# Minibinder mutations against a Paenibacillus nuclear transport factor 2 family protein

Target sequence: MEIQLSGMCGNSPKNKLAEDLAVALITGDTKTLTHLLTDDAAVELVGGERSPLSAVLEGSASVPELTALTVEHAISHGKIAAVSGNWVTRGGIRYAFSDHYTFATTKGTEVATARCYRIKLP

Starting minibinder, 92 residues: NEIELVKNLDVDLGDLKDKVIELFKILDEFAKKSKNAEYVKLNLAARVKKYAKMGPKVLKDRILRILKQFAKSSPDVKYILDYFKKLEGESN

Folding the sequences together gives this model.
Amino acid sequence: MEIQLSGMCGNSPKNKLAEDLAVALITGDTKTLTHLLTDDAAVELVGGERSPLSAVLEGSASVPELTALTVEHAISHGKIAAVSGNWVTRGGIRYAFSDHYTFATTKGTEVATARCYRIKLP
Amino acid sequence: NEIELVKNLDVDLGDLKDKVIELFKILDEFAKKSKNAEYVKLNLAARVKKYAKMGPKVLKDRILRILKQFAKSSPDVKYILDYFKKLEGESN
């Protein structure tokens, strides 16, 4: 799997955290998910399910194998972050994503909510 | 090691300290065959120090919240939750 990061997270710990969370959600990295999400976090797939952390971790075993993941942008302001990019499954199915996170506090060390737009591409 | 992490906490947890140690012992055993027990262990290990610094009541409440979340879909974690409640001597 090829992972291409935004290159935009220089001296911004919040932007780097948001980028890392997006990658972890898409790839099913349970260790990273546990460290970056609060214990009462909610992850919503927009148009789909709203899942607690336990369901997110259980679902990580069913994440499709990817050939490529690209993060295009990772930005933050105050308690809000947004991450966008795309991925390709081993079967050649392409998705664009746009994730929107709310940090638990202004320190921006953990995410309490995630709203994830996932758009299948032609 | 999570048990050593709890033993070396620099806060007074009273009776809760030994109960949290017992909780990690049973999580270690169940995690050998249960992914949900492994996830609970990982979740608690990541947070136990932070919650302990907020006091024994907060730590206990957060442990229960985490266990209850996973117990909804895992009989193994439901068993562990009931075991921990028994250690607390609570049927509240």

The target was a nuclear transport factor 2 family protein from Paenibacillus. Its site combined two helical stretches, bearing T30, T34 and H35 on one and L53, S54, L57 and E58 on the other, with the acidic loop residues D39, D40 and E110. The binder met this surface with helices 3 and 4.

Binding was never measured; every structure and effect described here came from a computational prediction. Each design was made from the template, meaning the best design so far, and compared with it.

## Helix 3 around target T34

The L42->Q/S73->T design was a better predicted binder and became the template. Binder L42 had rested against target T34, whereas Q42 only grazed T30 and T34. On helix 4, T73 kept the serine's hydrogen bond to target E58, and binder R62 gained a salt bridge to target D39. Neither mutation was tested alone, so the gain could not be assigned to either.

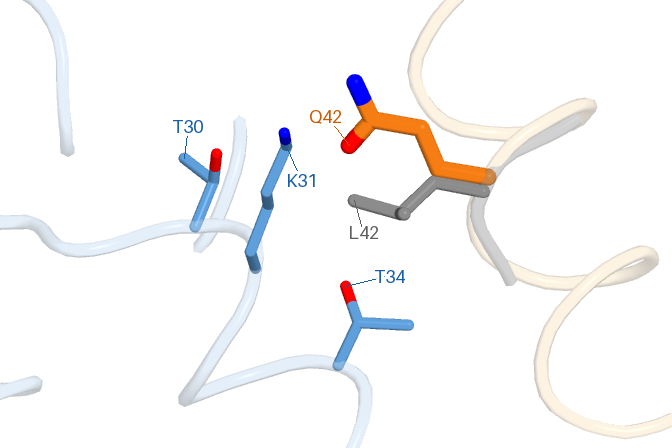
L42->Q beside target T30, K31 and T34, with the old side chain in gray, the new one in orange and target residues in blue. In every panel, a dashed line is a polar contact in that particular model; some don't hold up in repeat predictions, and the text doesn't count them.

N43->V was predicted to boost binding and was carried forward. The asparagine had contacted target T34, and valine reached L53 as well, suggesting that a compact nonpolar side chain suited this spot. Binder Q42 gained hydrogen bonds to target T34 and the T30 backbone, although binder N36 lost target E58 and binder R47 lost a salt bridge to target E110.

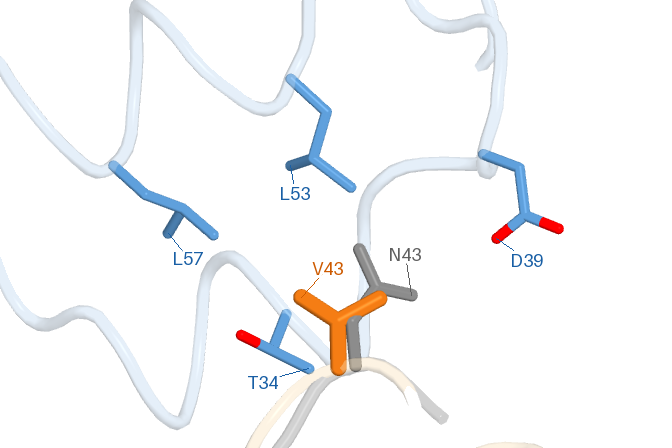
N43->V with target T34, D39, L53 and L57.

## Contacts along the target helices

With F70->Q, predicted affinity fell sharply. The phenylalanine on helix 4 had lain against target S54, and without it the binder could not be placed reliably on the target. The ring may have supplied nonpolar bulk that a flexible amide could not replace.

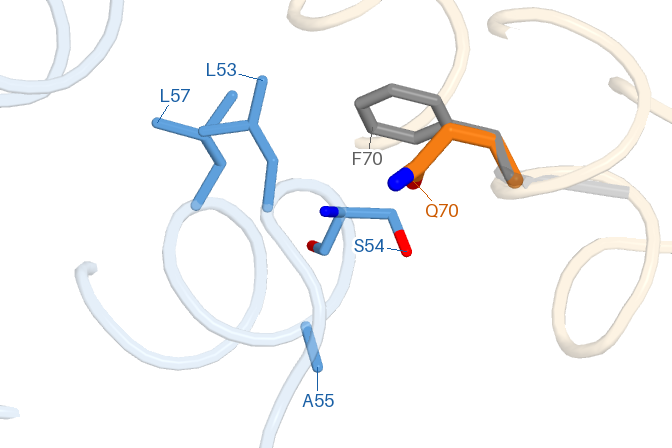
F70->Q overlaid on the template's pose, with target L53, S54, A55 and L57.

A46->N was predicted to be neutral, so the template kept alanine. On helix 3, A46 had only brushed target T34 and H35, while asparagine hydrogen-bonded to T34 and leaned on H35. Binder N36 and R47 recovered their lost contacts, but Q42 gave up both hydrogen bonds, so gains and losses may have cancelled.

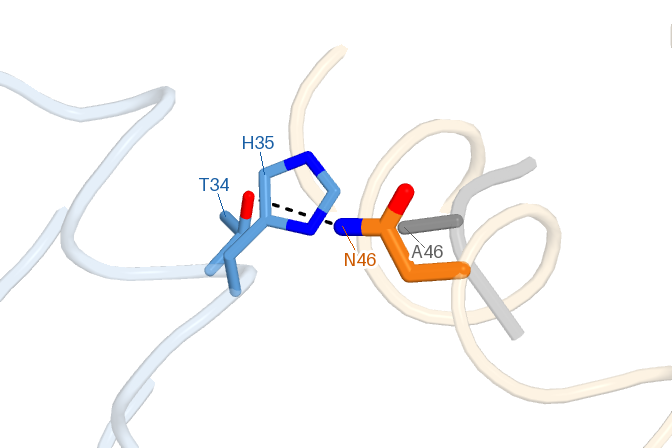
A46->N next to target T34 and H35.

Y39->F left predicted affinity about the same and was not adopted. Binder Y39 had touched target T30, L57 and E58 and hydrogen-bonded to the L57 backbone. Phenylalanine, lacking the hydroxyl, lost that bond but still covered T30 and L57, which suggested that the ring mattered more than its polar tip.

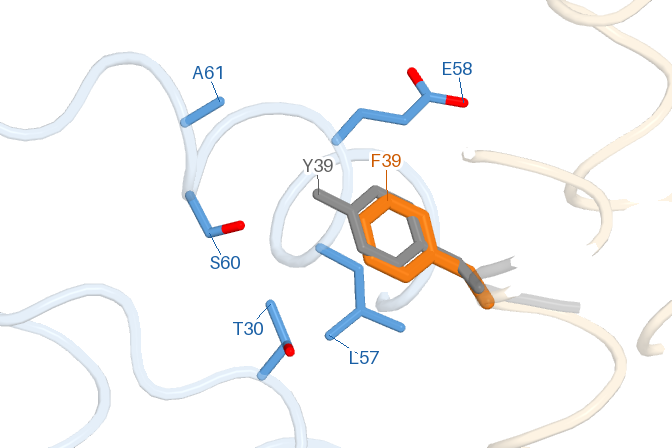
Y39->F among target T30, L57, E58, S60 and A61.

## Helix 4 at target P52, L53 and S54

Q69->N was predicted to be strongly deleterious. Binder Q69 had hydrogen-bonded to the backbones of target D39, L53 and S54 and to the S54 side chain, while nestling against P52 and S54. Asparagine carries the same amide on a chain one carbon shorter, and it only skimmed D39 and S54. It apparently lacked the reach to sustain the network.

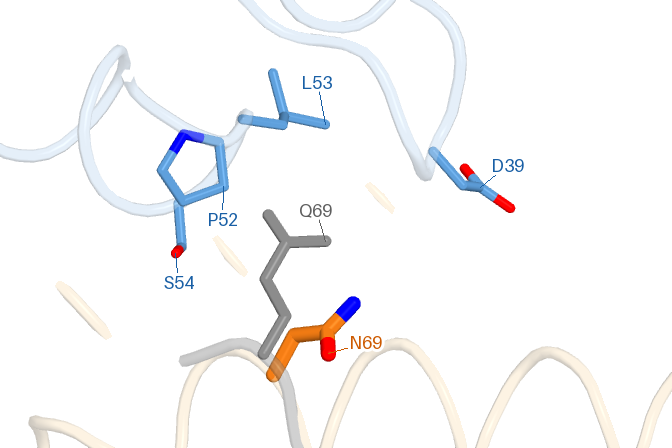
Q69->N with target D39, P52, L53 and S54.

The Q69->D design was a poorer predicted binder than the template. Aspartate retained the packing against target P52 and S54 and both hydrogen bonds to S54, but lost those to the D39 and L53 backbones. Binder R65 gained salt bridges to target D39 and D40. The partly preserved network might explain why the penalty was smaller than with asparagine.

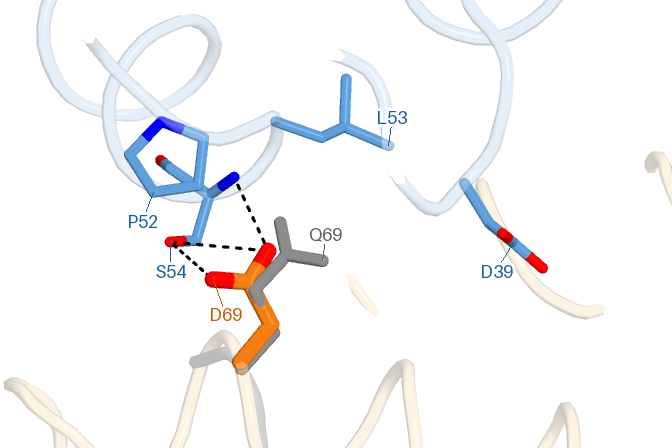
Q69->D facing target D39, P52, L53 and S54.

Q69->W was predicted to diminish binding greatly. No dependable arrangement of the complex emerged, so the new contacts were unknown. A bulky indole probably could neither fit where glutamine had sat nor reproduce an amide's ability to both donate and accept hydrogen bonds.

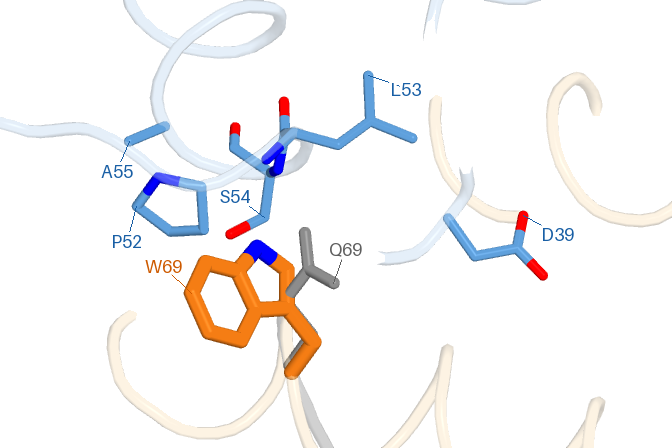
Q69->W overlaid on the template's pose, with target D39, P52, L53, S54 and A55.

## The surface around target T30 and L57

Predicted affinity fell with Q42->K/R62->K. Binder Q42 had contacted target K31 and hydrogen-bonded to T34 and the T30 backbone, whereas K42 made only glancing contact with T30 and T34. Binder K62 preserved the salt bridge to target D39. The contacts pointed toward position 42, where a positive charge near target K31 might be unfavorable, but the pair did not isolate the cause.

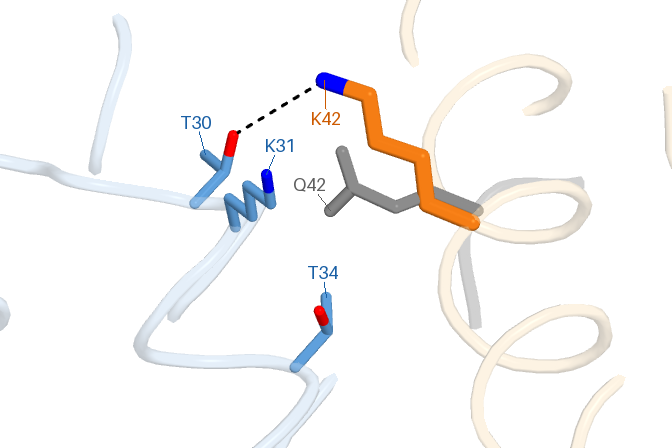
Q42->K beside target T30, K31 and T34.

F70->S gave a far poorer predicted binder. The ring that had covered target S54 was gone, and the model found no convincing placement for the binder. Serine is small and polar, so this too was consistent with a need for nonpolar bulk.

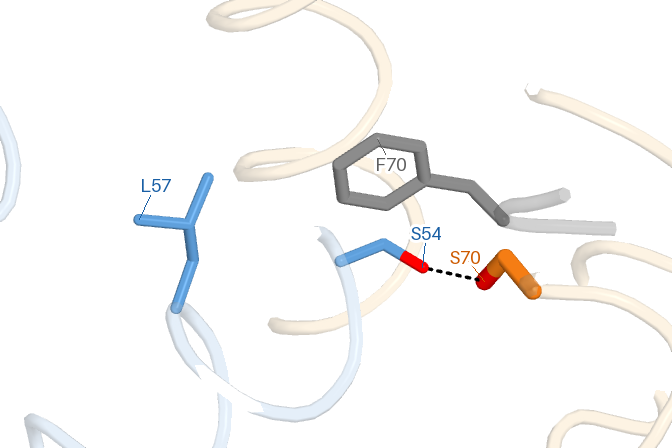
F70->S with target S54 and L57.

For Y39->R, predicted affinity dropped steeply. Arginine still lay along target L57 and E58 but lost the tyrosine's contact with T30 and its hydrogen bond to the L57 backbone, and it formed no salt bridge with E58. Since phenylalanine had shed the same hydrogen bond without penalty, the likelier cause was replacing a ring against T30 with a flexible, charged chain.

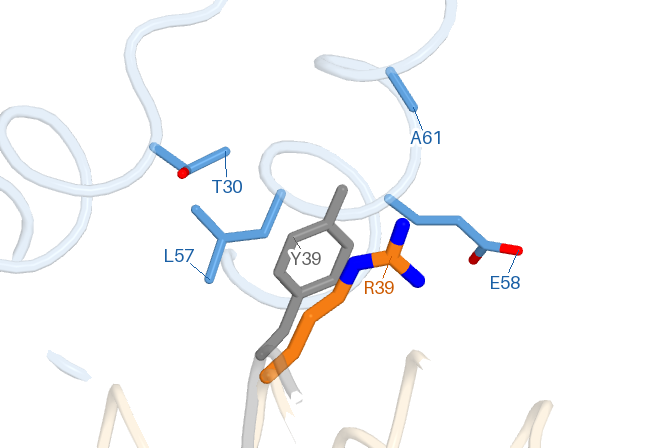
Y39->R among target T30, L57, E58 and A61.

## The acidic loops

K50->F/R62->K was predicted to be highly deleterious. Binder K50 had formed a salt bridge with target E110, while F50 found no stable partner. Binder K62 scarcely reached target D39, with which arginine had paired. Losing two charge pairs plausibly explained the result, though the share of each mutation remained unresolved.

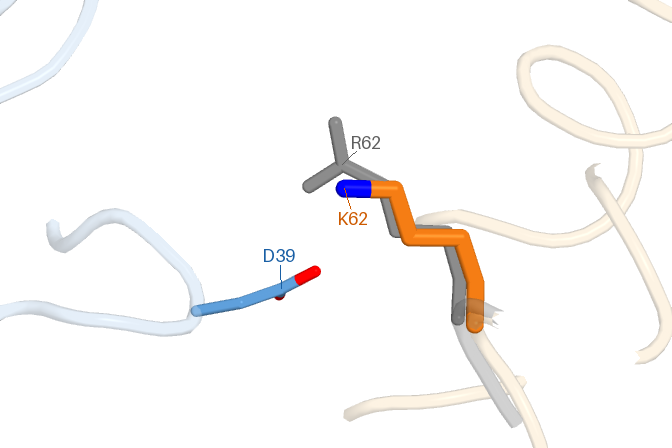
R62->K next to target D39.

The Y39->L/Q69->R design was a much poorer predicted binder. Binder L39 kept contact with target T30, L57 and E58, without the tyrosine's hydrogen bond. Binder R69 exchanged the whole glutamine network for a salt bridge to target D40. The other substitutions at position 69 made that exchange the likelier cause, although leucine was never tested alone.

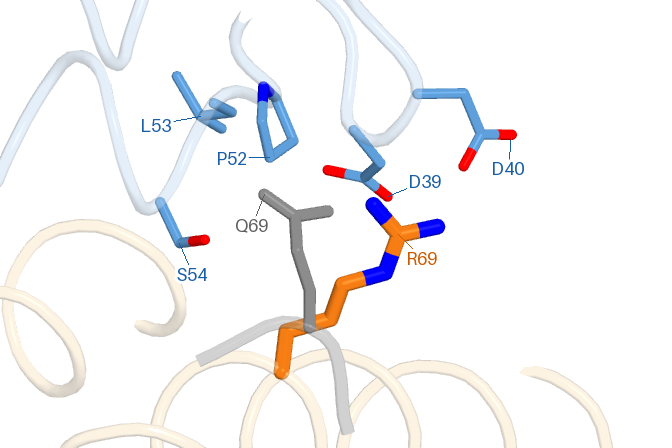
Q69->R with target D39, D40, P52, L53 and S54.

## Helix 3 between target T34, L37 and L53

V43->S was predicted to diminish binding. Valine had sat against target T34 and L53, whereas serine made only faint contact with those residues and L57. Both polar residues seen at this position, asparagine and serine, fared worse than valine, supporting a role for hydrophobic packing.

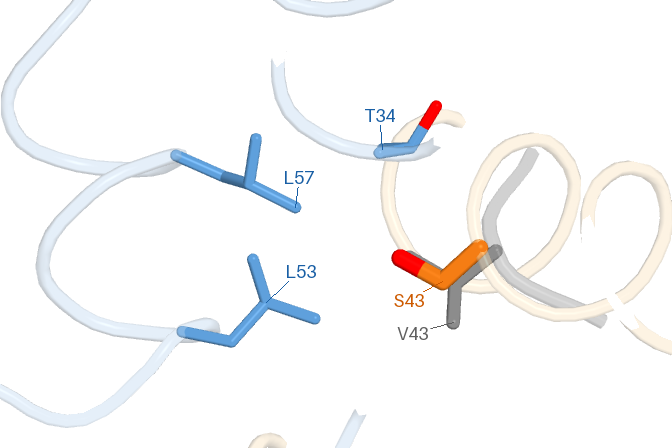
V43->S beside target T34, L53 and L57.

R47->K was predicted to be beneficial and entered the template. Arginine had hydrogen-bonded to the backbones of target T34 and L37 and paired with D39. Lysine kept both backbone bonds, added one to H35, and formed its salt bridge with E110 instead. Its compact ammonium group may have fitted better among the carbonyls at the end of the target helix. Binder N36 also regained target E58, while binder Q42 traded its earlier hydrogen bonds for one to the target T30 side chain.

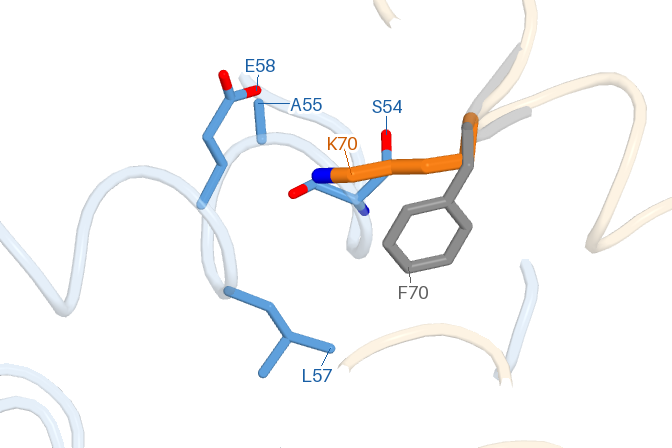
F70->K overlaid on the template's pose, with target S54, A55, L57 and E58.



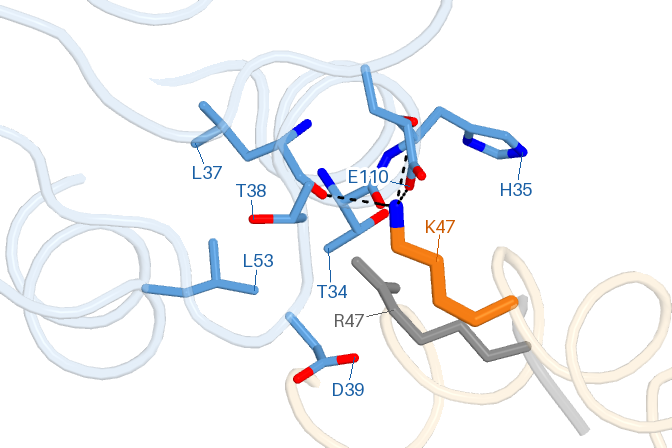
R47->K with target T34, H35, L37, T38, D39, L53 and E110.

Just before that design, F70->K had been tried on the same template, and predicted affinity had fallen sharply. With lysine replacing the ring against target S54, the binder had no trustworthy position, suggesting that a long, charged chain was no substitute for phenylalanine.

## The whole interface

The best design overall carried L42->Q/N43->V/R47->K/S73->T. It was a far better predicted binder than the starting design, and its interface was modelled with confidence.

Final sequence: NEIELVKNLDVDLGDLKDKVIELFKILDEFAKKSKNAEYVKQVLAAKVKKYAKMGPKVLKDRILRILKQFAKTSPDVKYILDYFKKLEGESN

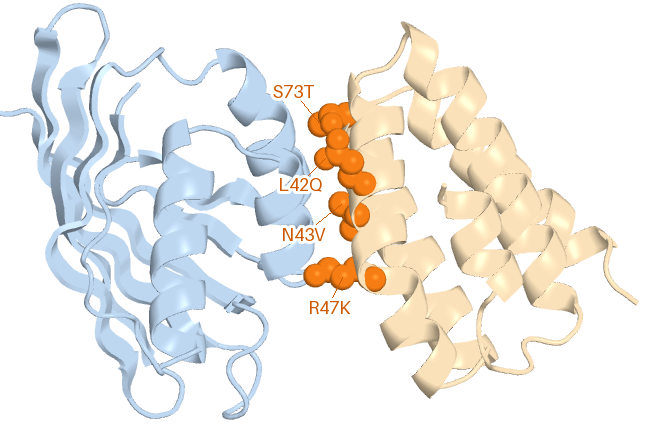
The final complex, with the target in pale blue, the binder in pale orange and the mutated side chains as orange spheres.

On binder helix 4, the predictions favored glutamine at 69 to reach the backbones of target D39, L53 and S54, and phenylalanine at 70 against target S54 and L57. On helix 3, they favored an aromatic ring at 39 across target T30 and L57, valine at 43 against target T34 and L53, and lysine at 47 to engage the target backbone and E110. Binder K50 and R65 supplied further positive charge toward the acidic loops, while Q42 and T73 were supported only as a pair.

The predictions disfavored every replacement tried at binder positions 69 and 70, arginine at 39, polar residues at 43, and both pairs containing R62->K. Extra contacts, as with asparagine at 46, did not by themselves raise predicted affinity.